The binder, a nanobody, covers a patch of strands and loops on a Micromonosporaceae protein annotated as containing the C-terminal domain of the capsular polysaccharide assembling protein CapF. Much of this patch lies on a proline-rich stretch near the end of the target chain.

Target: MTPGFEITVEAEAGDPRGLAHSVSPKALAELGGVADVHLMTVVPGAVRGNHAHARKWEILAALHSDEWELHWCEPGGAPQHRTFTGRGSVTVMVPPFVAHAVRNTGAADLTLTTLSPVAYDIDDPDIIPAPLT

Starting nanobody: QVQLVESGGGLVQPGGSLRLSCAASGFTFSDYIMNWYRQVPGQGLEWVTSIYLGGGTLYADSVKGRFTVSRDNPKSTVSLQMNSLKPEDTGVYYCMAWNLERGDDYHWGQGTQVTVSS

Predicted complex (target, then binder):
Amino acid sequence: MTPGFEITVEAEAGDPRGLAHSVSPKALAELGGVADVHLMTVVPGAVRGNHAHARKWEILAALHSDEWELHWCEPGGAPQHRTFTGRGSVTVMVPPFVAHAVRNTGAADLTLTTLSPVAYDIDDPDIIPAPLT
Amino acid sequence: QVQLVESGGGLVQPGGSLRLSCAASGFTFSDYIMNWYRQVPGQGLEWVTSIYLGGGTLYADSVKGRFTVSRDNPKSTVSLQMNSLKPEDTGVYYCMAWNLERGDDYHWGQGTQVTVSS
């Protein structure tokens, strides 16, 4: 059974130096290689994503110190969301055609990293807009 | 005020063709990915096609080879040429503009009805 959309949560607060999160070897193997890595922040009130990919899998890795929401919608399914609070880290495995978005509902910046098996190509970005939030 | 206005819908027989157009105003058209969706009776909203800033296109498998999307940035229009139409293509077709750089910056048109029927 090939895994599909999956949320993996680390609820630990880290240590006095902060948080550290490793994307598992299993998740990296399922991704099928890493040709693109984006590191970004999501400021309070902002949304990133609101799209699906037609061909590629993607990993989203979030480090958070305040509240945020993950929104998603599987093909043929109903939109869903999940709220994360406090300090922690989350890995999300996103298959093709699963719409996803991240909304920062907290008061602190959210750190988001995306891993992709295909380098970004502005002429063929493999993006289907899919507003969720 | 942002507006997207679709036109060109109508009644057509199976195997026929229609050309939809979407006229945009109130935003910088060349900064937006332009998209067509359809609401098919008894189903949810279905993505049909996208056309990107540089002119690249992507199609749903159900329409690939039959539909062609194009954009005219000076005229702020996107068009959908629909050939070899089938009864399952019946629905309300919506134009949608989305700014990739701002995940919550999207705008919908009001829709145009396409009916494919004998």
């Amino acid at each position: 059974m090939t895994p599909g959309f999956e949320i993996t949560v680390e609820a630990e607060a880290g240590d006095p130096r902060g948080l550290a999160h490793s994307v598992s070897p299993k998740a990296l193997a399922e991704l099928g290689g890493v040709a693109d890595v984006h590191l970004m922040t999501v400021v309070p009130g902002a949304v990133r994503g609101n799209h699906a990919h037609a061909r590629k899998w993607e990993i989203l890795a979030a480090l958070h110190s305040d509240e945020w929401e993950l929104h998603w919608c599987e093909p043929g399914g109903a939109p869903q969301h999940r709220t994360f609070t406090g300090r922690g880290s989350v890995t999300v495995m996103v298959p093709p055609f699963v719409a996803h978005a991240v909304r920062n509902t907290g008061a602190a910046d959210l750190t988001l990293t995306t891993l992709s098996p295909v380098a970004y190509d502005i002429d063929d970005p493999d993006i289907i807009p899919a507003p969720l939030t | 005020q942002v507006q997207l206005v679709e036109s060109g819908g109508g009644l057509v027989q199976p195997g026929g063709s229609l050309r939809l157009s979407c006229a945009a105003s109130g935003f910088t058209f060349s900064d937006y990915i332009m998209n067509w969706y359809r609401q098919v009776p008894g189903q949810g909203l279905e993505w049909v096609t996208s056309i990107y800033l540089g002119g690249g296109t992507l199609y749903a498998d159900s329409v690939k080879g039959r539909f062609t999307v194009s954009r005219d940035n000076p005229k702020s229009t996107v068009s959908l040429q629909m050939n070899s139409l089938k009864p399952e293509d019946t629905g309300v077709y919506y134009c949608m503009a989305w700014n990739l750089e701002r995940g919550d910056d999207y705008h919908w048109g009001q829709g145009t009805q396409v009916t494919v029927s004998s």

Residues are numbered sequentially along each chain, without an antibody numbering scheme. All structures and binding effects described here are computed, and none is measured. Each mutant is compared with the parent, meaning the best design so far, and every substitution is in the binder.

## Mutant 1

Problem: What verdict would you give Gly103 to Ser, in CDR3?

Solution: Favourable; predicted binding goes up. Glycine offers only a backbone hydrogen bond to target Asn50. Serine keeps it, packs against target Arg48 and hydrogen-bonds to the backbone of target Val47, suggesting that a small hydroxyl suits this strand. This mutant becomes the parent.

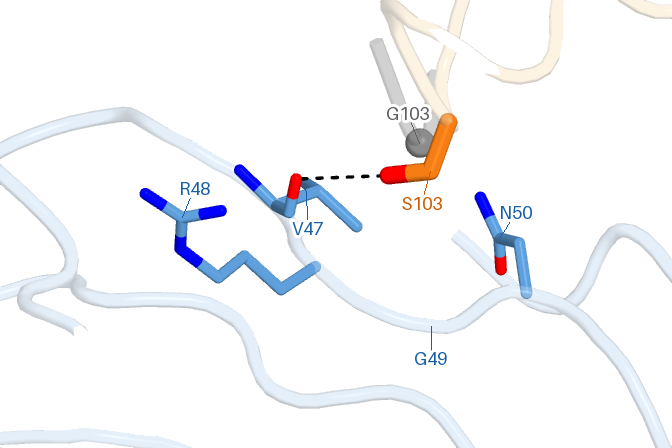
Gly103 to Ser beside target Val47, Arg48, Gly49 and Asn50, with the old side chain gray, the new one orange and target residues blue. In every panel, a dashed line is a polar contact in that particular model; the description keeps to bonds found in a majority of the models.

## Mutant 2

Problem: Rate Trp98 to Phe, in CDR3, for its effect on binding.

Solution: Beneficial, the prediction says. In the parent, tryptophan rests on target Ile127 and Pro129, whereas phenylalanine rests on Asn50 and Pro129. The smaller ring may fit better between them, though this exchange of contacts does not settle the cause. Phe98 joins Ser103 in the parent.

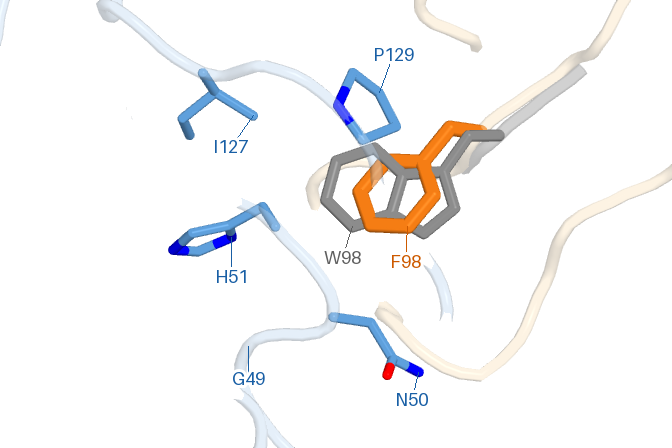
Trp98 to Phe near target Asn50, Ile127 and Pro129.

## Mutant 3

Problem: How should Tyr52 to Ser in CDR2, with Asp104 to Asn and Tyr106 to Trp in CDR3, rank against the parent?

Solution: Far below it in predicted binding. Ser52 still touches target Pro125 but trades tyrosine's hydrogen bond to the target Ile127 backbone for one to the Asp123 backbone. Position 104 stays peripheral, and Trp106 adds target Asn50 to its Pro131 contact. Losing Tyr52 may be costly, but no substitution here is isolated.

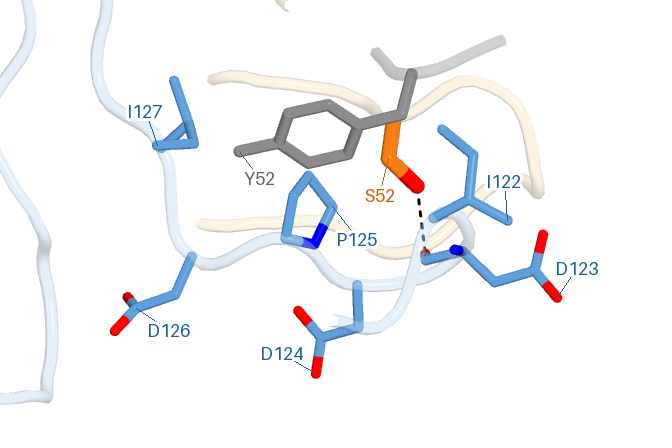
Tyr52 to Ser along target Ile122 through Ile127.

## Mutant 4

Problem: Would Met96 to Leu, in CDR3, be preferred over the parent?

Solution: No; they are predicted to bind about equally. Both nonpolar side chains cover target Pro129 and Pro131, so either seems adequate. Binder Tyr106 gains a hydrogen bond to the target Thr133 backbone, without evident benefit. Met96 stays.

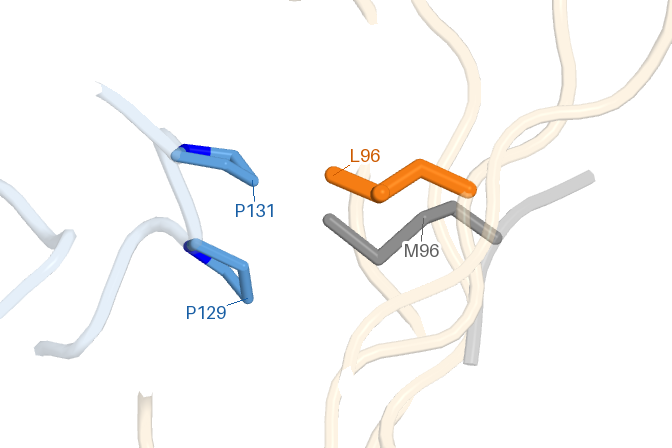
Met96 to Leu against target Pro129 and Pro131.

## Mutant 5

Problem: Do Asn35 to Leu in CDR1, Gly54 to His in CDR2 and Leu100 to Phe in CDR3 together compromise binding?

Solution: Yes, predicted binding falls sharply. In the parent, Asn35 meets target Pro129, Gly54 grazes Asp123 and Leu100 lies against Ile127. The mutant cannot be placed reliably on the target, so its contacts are unknown and no single substitution can be blamed.

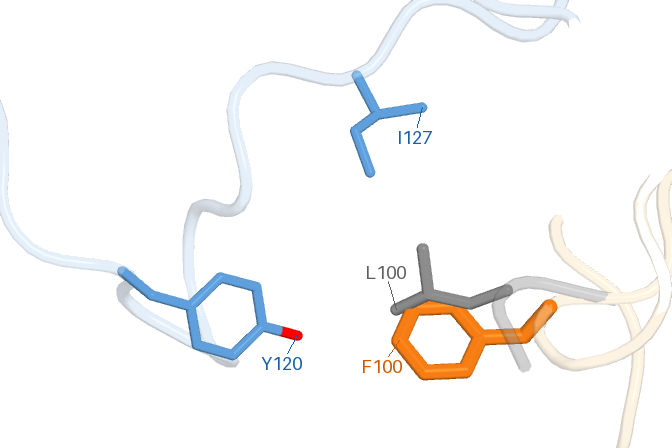
Leu100 to Phe near target Tyr120 and Ile127.

## Mutant 6

Problem: What is your verdict on Ser103 to Leu, in CDR3?

Solution: Strongly unfavourable; predicted binding drops a long way. The parent's serine hydrogen-bonds to the backbone at target Val47 and Gly49. Leucine keeps the packing on target Arg48 and Gly49 and the backbone bond to Asn50, but has no hydroxyl. The lost hydrogen bonds probably explain the drop.

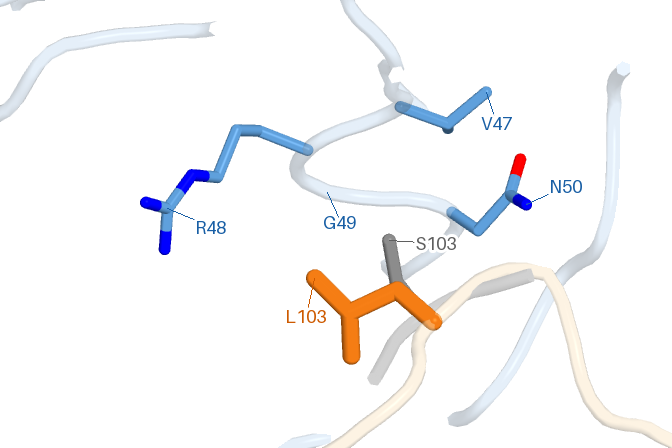
Ser103 to Leu beside target Val47 through Asn50.

## Mutant 7

Problem: Rate Gly54 to Ser and Leu58 to Met in CDR2, combined with Met96 to Leu in CDR3.

Solution: Most likely neutral for predicted binding. Ser54 only brushes target Asp123, Met58 takes over the contact with target Ala54, and Leu96 covers the same prolines. Binder Tyr106 again bonds to the target Thr133 backbone. These conservative changes leave the interface much as it is, and none is kept.

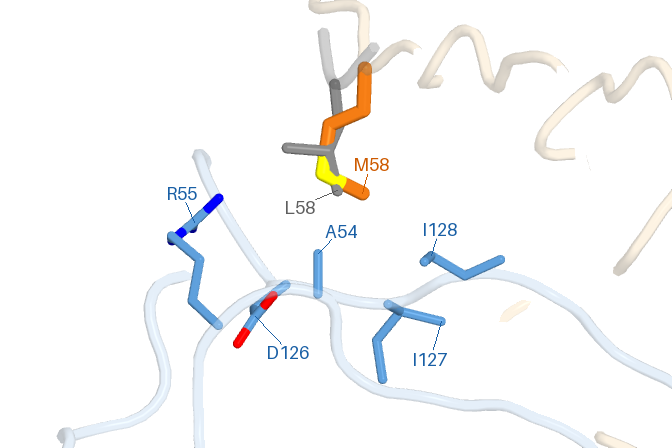
Leu58 to Met near target Ala54, Arg55 and Asp126.

## Mutant 8

Problem: Where should Tyr52 to Arg and Leu58 to Phe in CDR2, plus Tyr106 to Phe in CDR3, rank?

Solution: Far below the parent, by prediction. The original residues engage target Pro125 and Ile127, Ala54, and Pro131, respectively. No dependable binding arrangement emerges for the mutant. Flexible, charged arginine may be a poor replacement for a ring lying on proline, but that is conjecture.

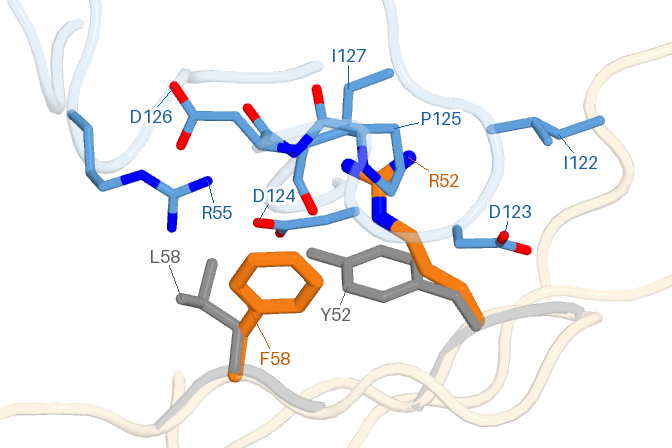
Tyr52 to Arg and Leu58 to Phe near target Arg55 and Ile122 through Ile127, with the mutant laid onto the parent's pose.

## Mutant 9

Problem: Would Tyr106 to Phe alone, in CDR3, be preferred for engaging the target?

Solution: No; predicted binding is about the same. Either ring lies against target Pro131, so the hydroxyl appears dispensable. This also points to the CDR2 substitutions as the likelier trouble in mutant 8. Tyr106 stays.

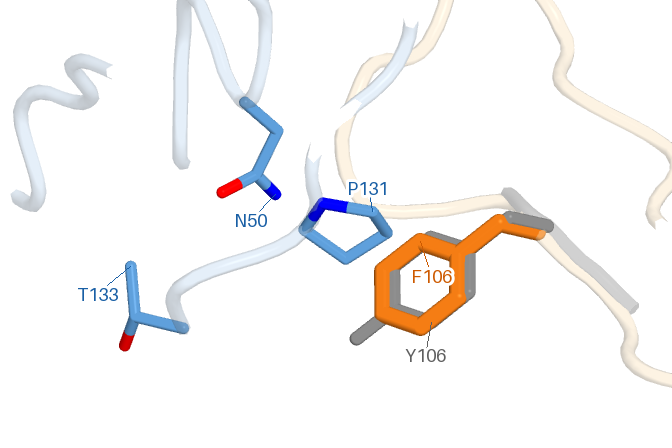
Tyr106 to Phe near target Asn50, Pro131 and Thr133.

## Mutant 10

Problem: Does Tyr106 to Glu, in CDR3, compromise binding?

Solution: Yes, severely, according to the prediction. Glutamate still touches target Pro131, but a charged group is probably a poorer partner for proline than an aromatic face. Binder Ser103 also loses its hydrogen bond to the target Val47 backbone, hinting that the disturbance spreads along CDR3.

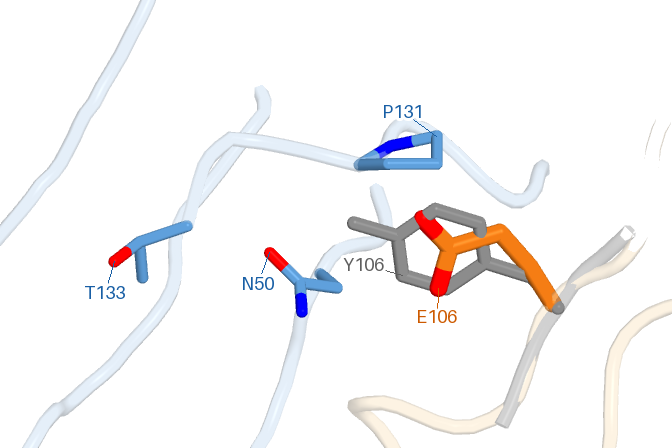
Tyr106 to Glu near target Asn50, Pro131 and Thr133.

## Mutant 11

Problem: What verdict would you give Ser50 to Val, Gly54 to Arg and Gly56 to His, all in CDR2?

Solution: Favourable; computed binding rises. Both glycines merely skim target Asp123. Arg54 now packs against it and forms a salt bridge, while His56 packs against and hydrogen-bonds to target Asp124. Val50, like the serine, makes only glancing contact with target Ile127. Engaging the aspartates is the likely source of the gain, though individual shares are unknown. All three substitutions enter the parent.

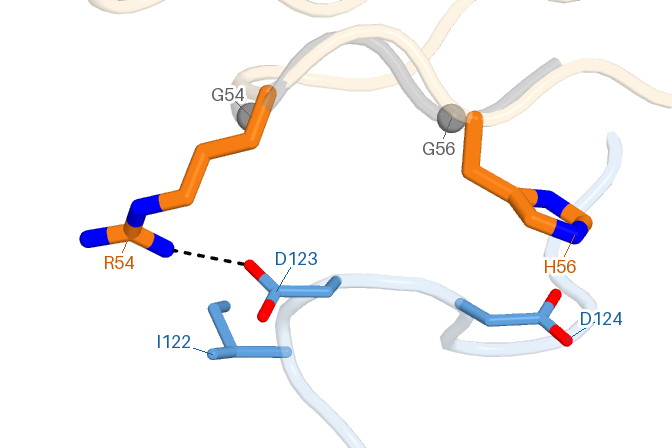
Gly56 to His and Gly54 to Arg beside target Ile122, Asp123 and Asp124.

## Mutant 12

Problem: Rate Leu53 to Pro and His56 to Gly in CDR2, together with Tyr106 to Trp in CDR3.

Solution: Harmful, in the prediction. Position 53 has no consistent target contact either way, and Trp106 stays on target Pro131. Gly56 gives up target Asp124, while binder Arg54 and Leu100 lose their packing on target Asp123 and Ile127, respectively. Removing histidine plausibly matters, but proline could also reshape the loop.

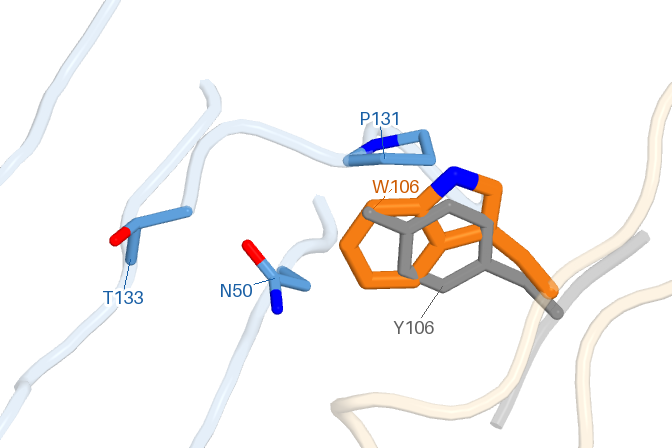
Tyr106 to Trp near target Asn50, Pro131 and Thr133.

## Mutant 13

Problem: How should Leu100 to Tyr, in CDR3, rank against the parent?

Solution: Far lower in predicted binding. Tyrosine retains leucine's contacts with target Pro125 and Ile127 and adds packing and a hydrogen bond with target Tyr120. However, binder Tyr52 stops packing on target Ile127. The larger ring may crowd this shared surface, so extra contacts need not mean a better fit.

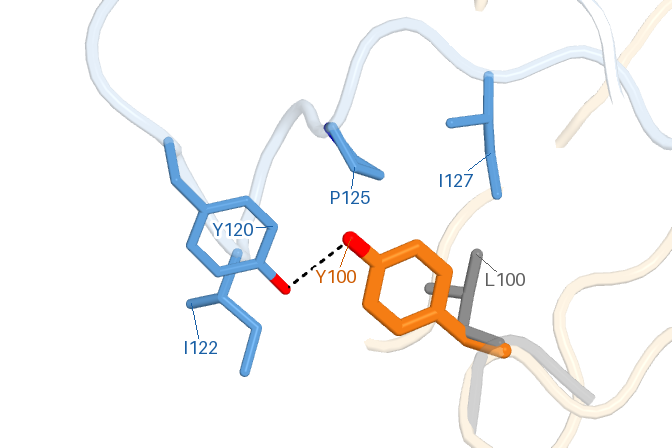
Leu100 to Tyr among target Tyr120, Ile122, Pro125 and Ile127.

## Mutant 14

Problem: Would Phe98 to Leu, Ser103 to Leu and Tyr106 to Ser, all in CDR3, be preferred?

Solution: No, the parent is predicted to bind far better. Leu98 keeps target Pro129 but loses Asn50, Leu103 loses its hydrogen bonds and only grazes target Gly49, and Ser106 lets go of target Pro131. Binder Tyr52 also loses its packing on target Ile127. Leu103 is damaging alone in mutant 6, and the other losses may add to that.

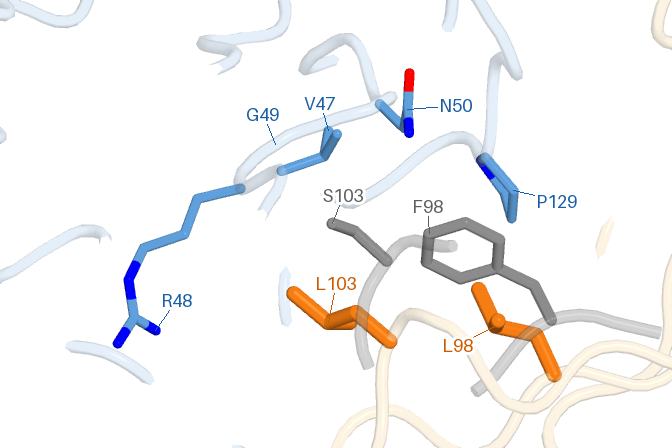
Ser103 to Leu and Phe98 to Leu near target Val47 through Asn50 and Pro129.

## Mutant 15

Problem: Do Tyr52 to Lys and Arg54 to Lys in CDR2, with Phe98 to Pro in CDR3, compromise binding?

Solution: Yes, the predicted loss is large. The parent uses Tyr52 on target Pro125 and Ile127, Arg54 on Asp123, and Phe98 on Asn50 and Pro129. The mutant's placement is too uncertain to assign contacts. Lys54 preserves the charge, so removing the aromatic rings is a plausible but unproven cause.

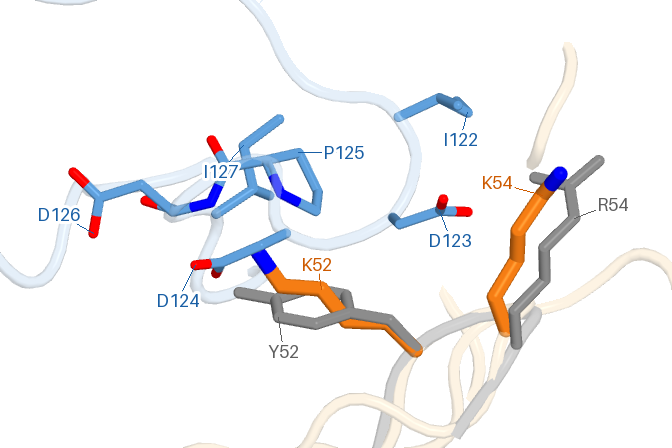
Tyr52 to Lys and Arg54 to Lys along target Ile122 through Ile127, with the mutant laid onto the parent's pose.

## Mutant 16

Problem: What is your verdict on Ser103 to Tyr, in CDR3?

Solution: Unfavourable; predicted binding goes down. Tyrosine keeps the packing on target Arg48 and Gly49 and the backbone bond to Asn50. It also reaches target His51, and binder Trp108 picks up target Pro131. Yet the hydrogen bonds to the target Val47 and Gly49 backbone disappear, presumably because this hydroxyl sits too far out to replace serine's.

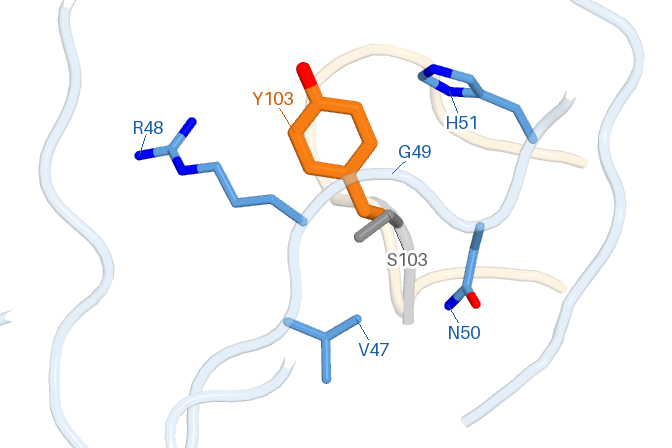
Ser103 to Tyr beside target Val47 through His51.

## What the target wants

The best design is mutant 11, which carries Ser50 to Val, Gly54 to Arg, Gly56 to His, Trp98 to Phe and Gly103 to Ser. It has a confidently modelled interface and is predicted to bind far better than the starting nanobody.

Final nanobody: QVQLVESGGGLVQPGGSLRLSCAASGFTFSDYIMNWYRQVPGQGLEWVTVIYLRGHTLYADSVKGRFTVSRDNPKSTVSLQMNSLKPEDTGVYYCMAFNLERSDDYHWGQGTQVTVSS

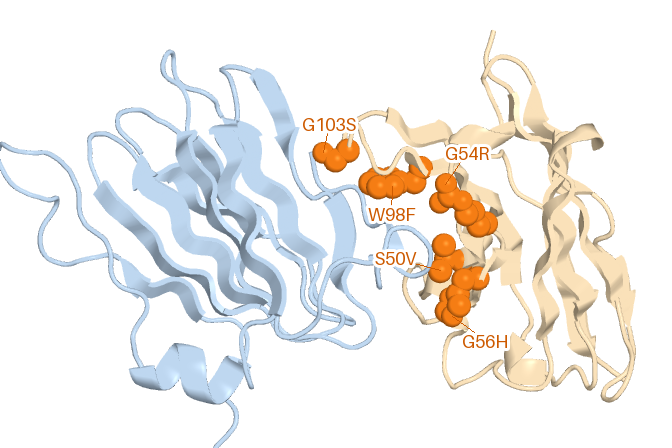
The whole final complex, with the target pale blue, the binder pale orange and side chains that differ from the start as orange spheres.

The predictions favour nonpolar cover for target Pro125, Ile127, Pro129 and Pro131. On the binder, that means phenylalanine over tryptophan at 98, leucine at 100, methionine or leucine at 96, and tyrosine or phenylalanine at 106. Binder Tyr52 both packs and bonds to the target Ile127 backbone; every mutant replacing it fares badly, though always with other substitutions. Framework Tyr37 and Trp47 engage target Pro129 and Ile128, respectively, but are untested.

Around this core, the predictions favour well-placed polar groups: binder Ser103 for the target backbone at Val47 and Gly49, and binder Arg54 and His56, supported only as part of a group, for target Asp123 and Asp124. They argue against bulky side chains at binder position 103, tyrosine at 100 and glutamate at 106, and against adding contacts at the expense of those already in place.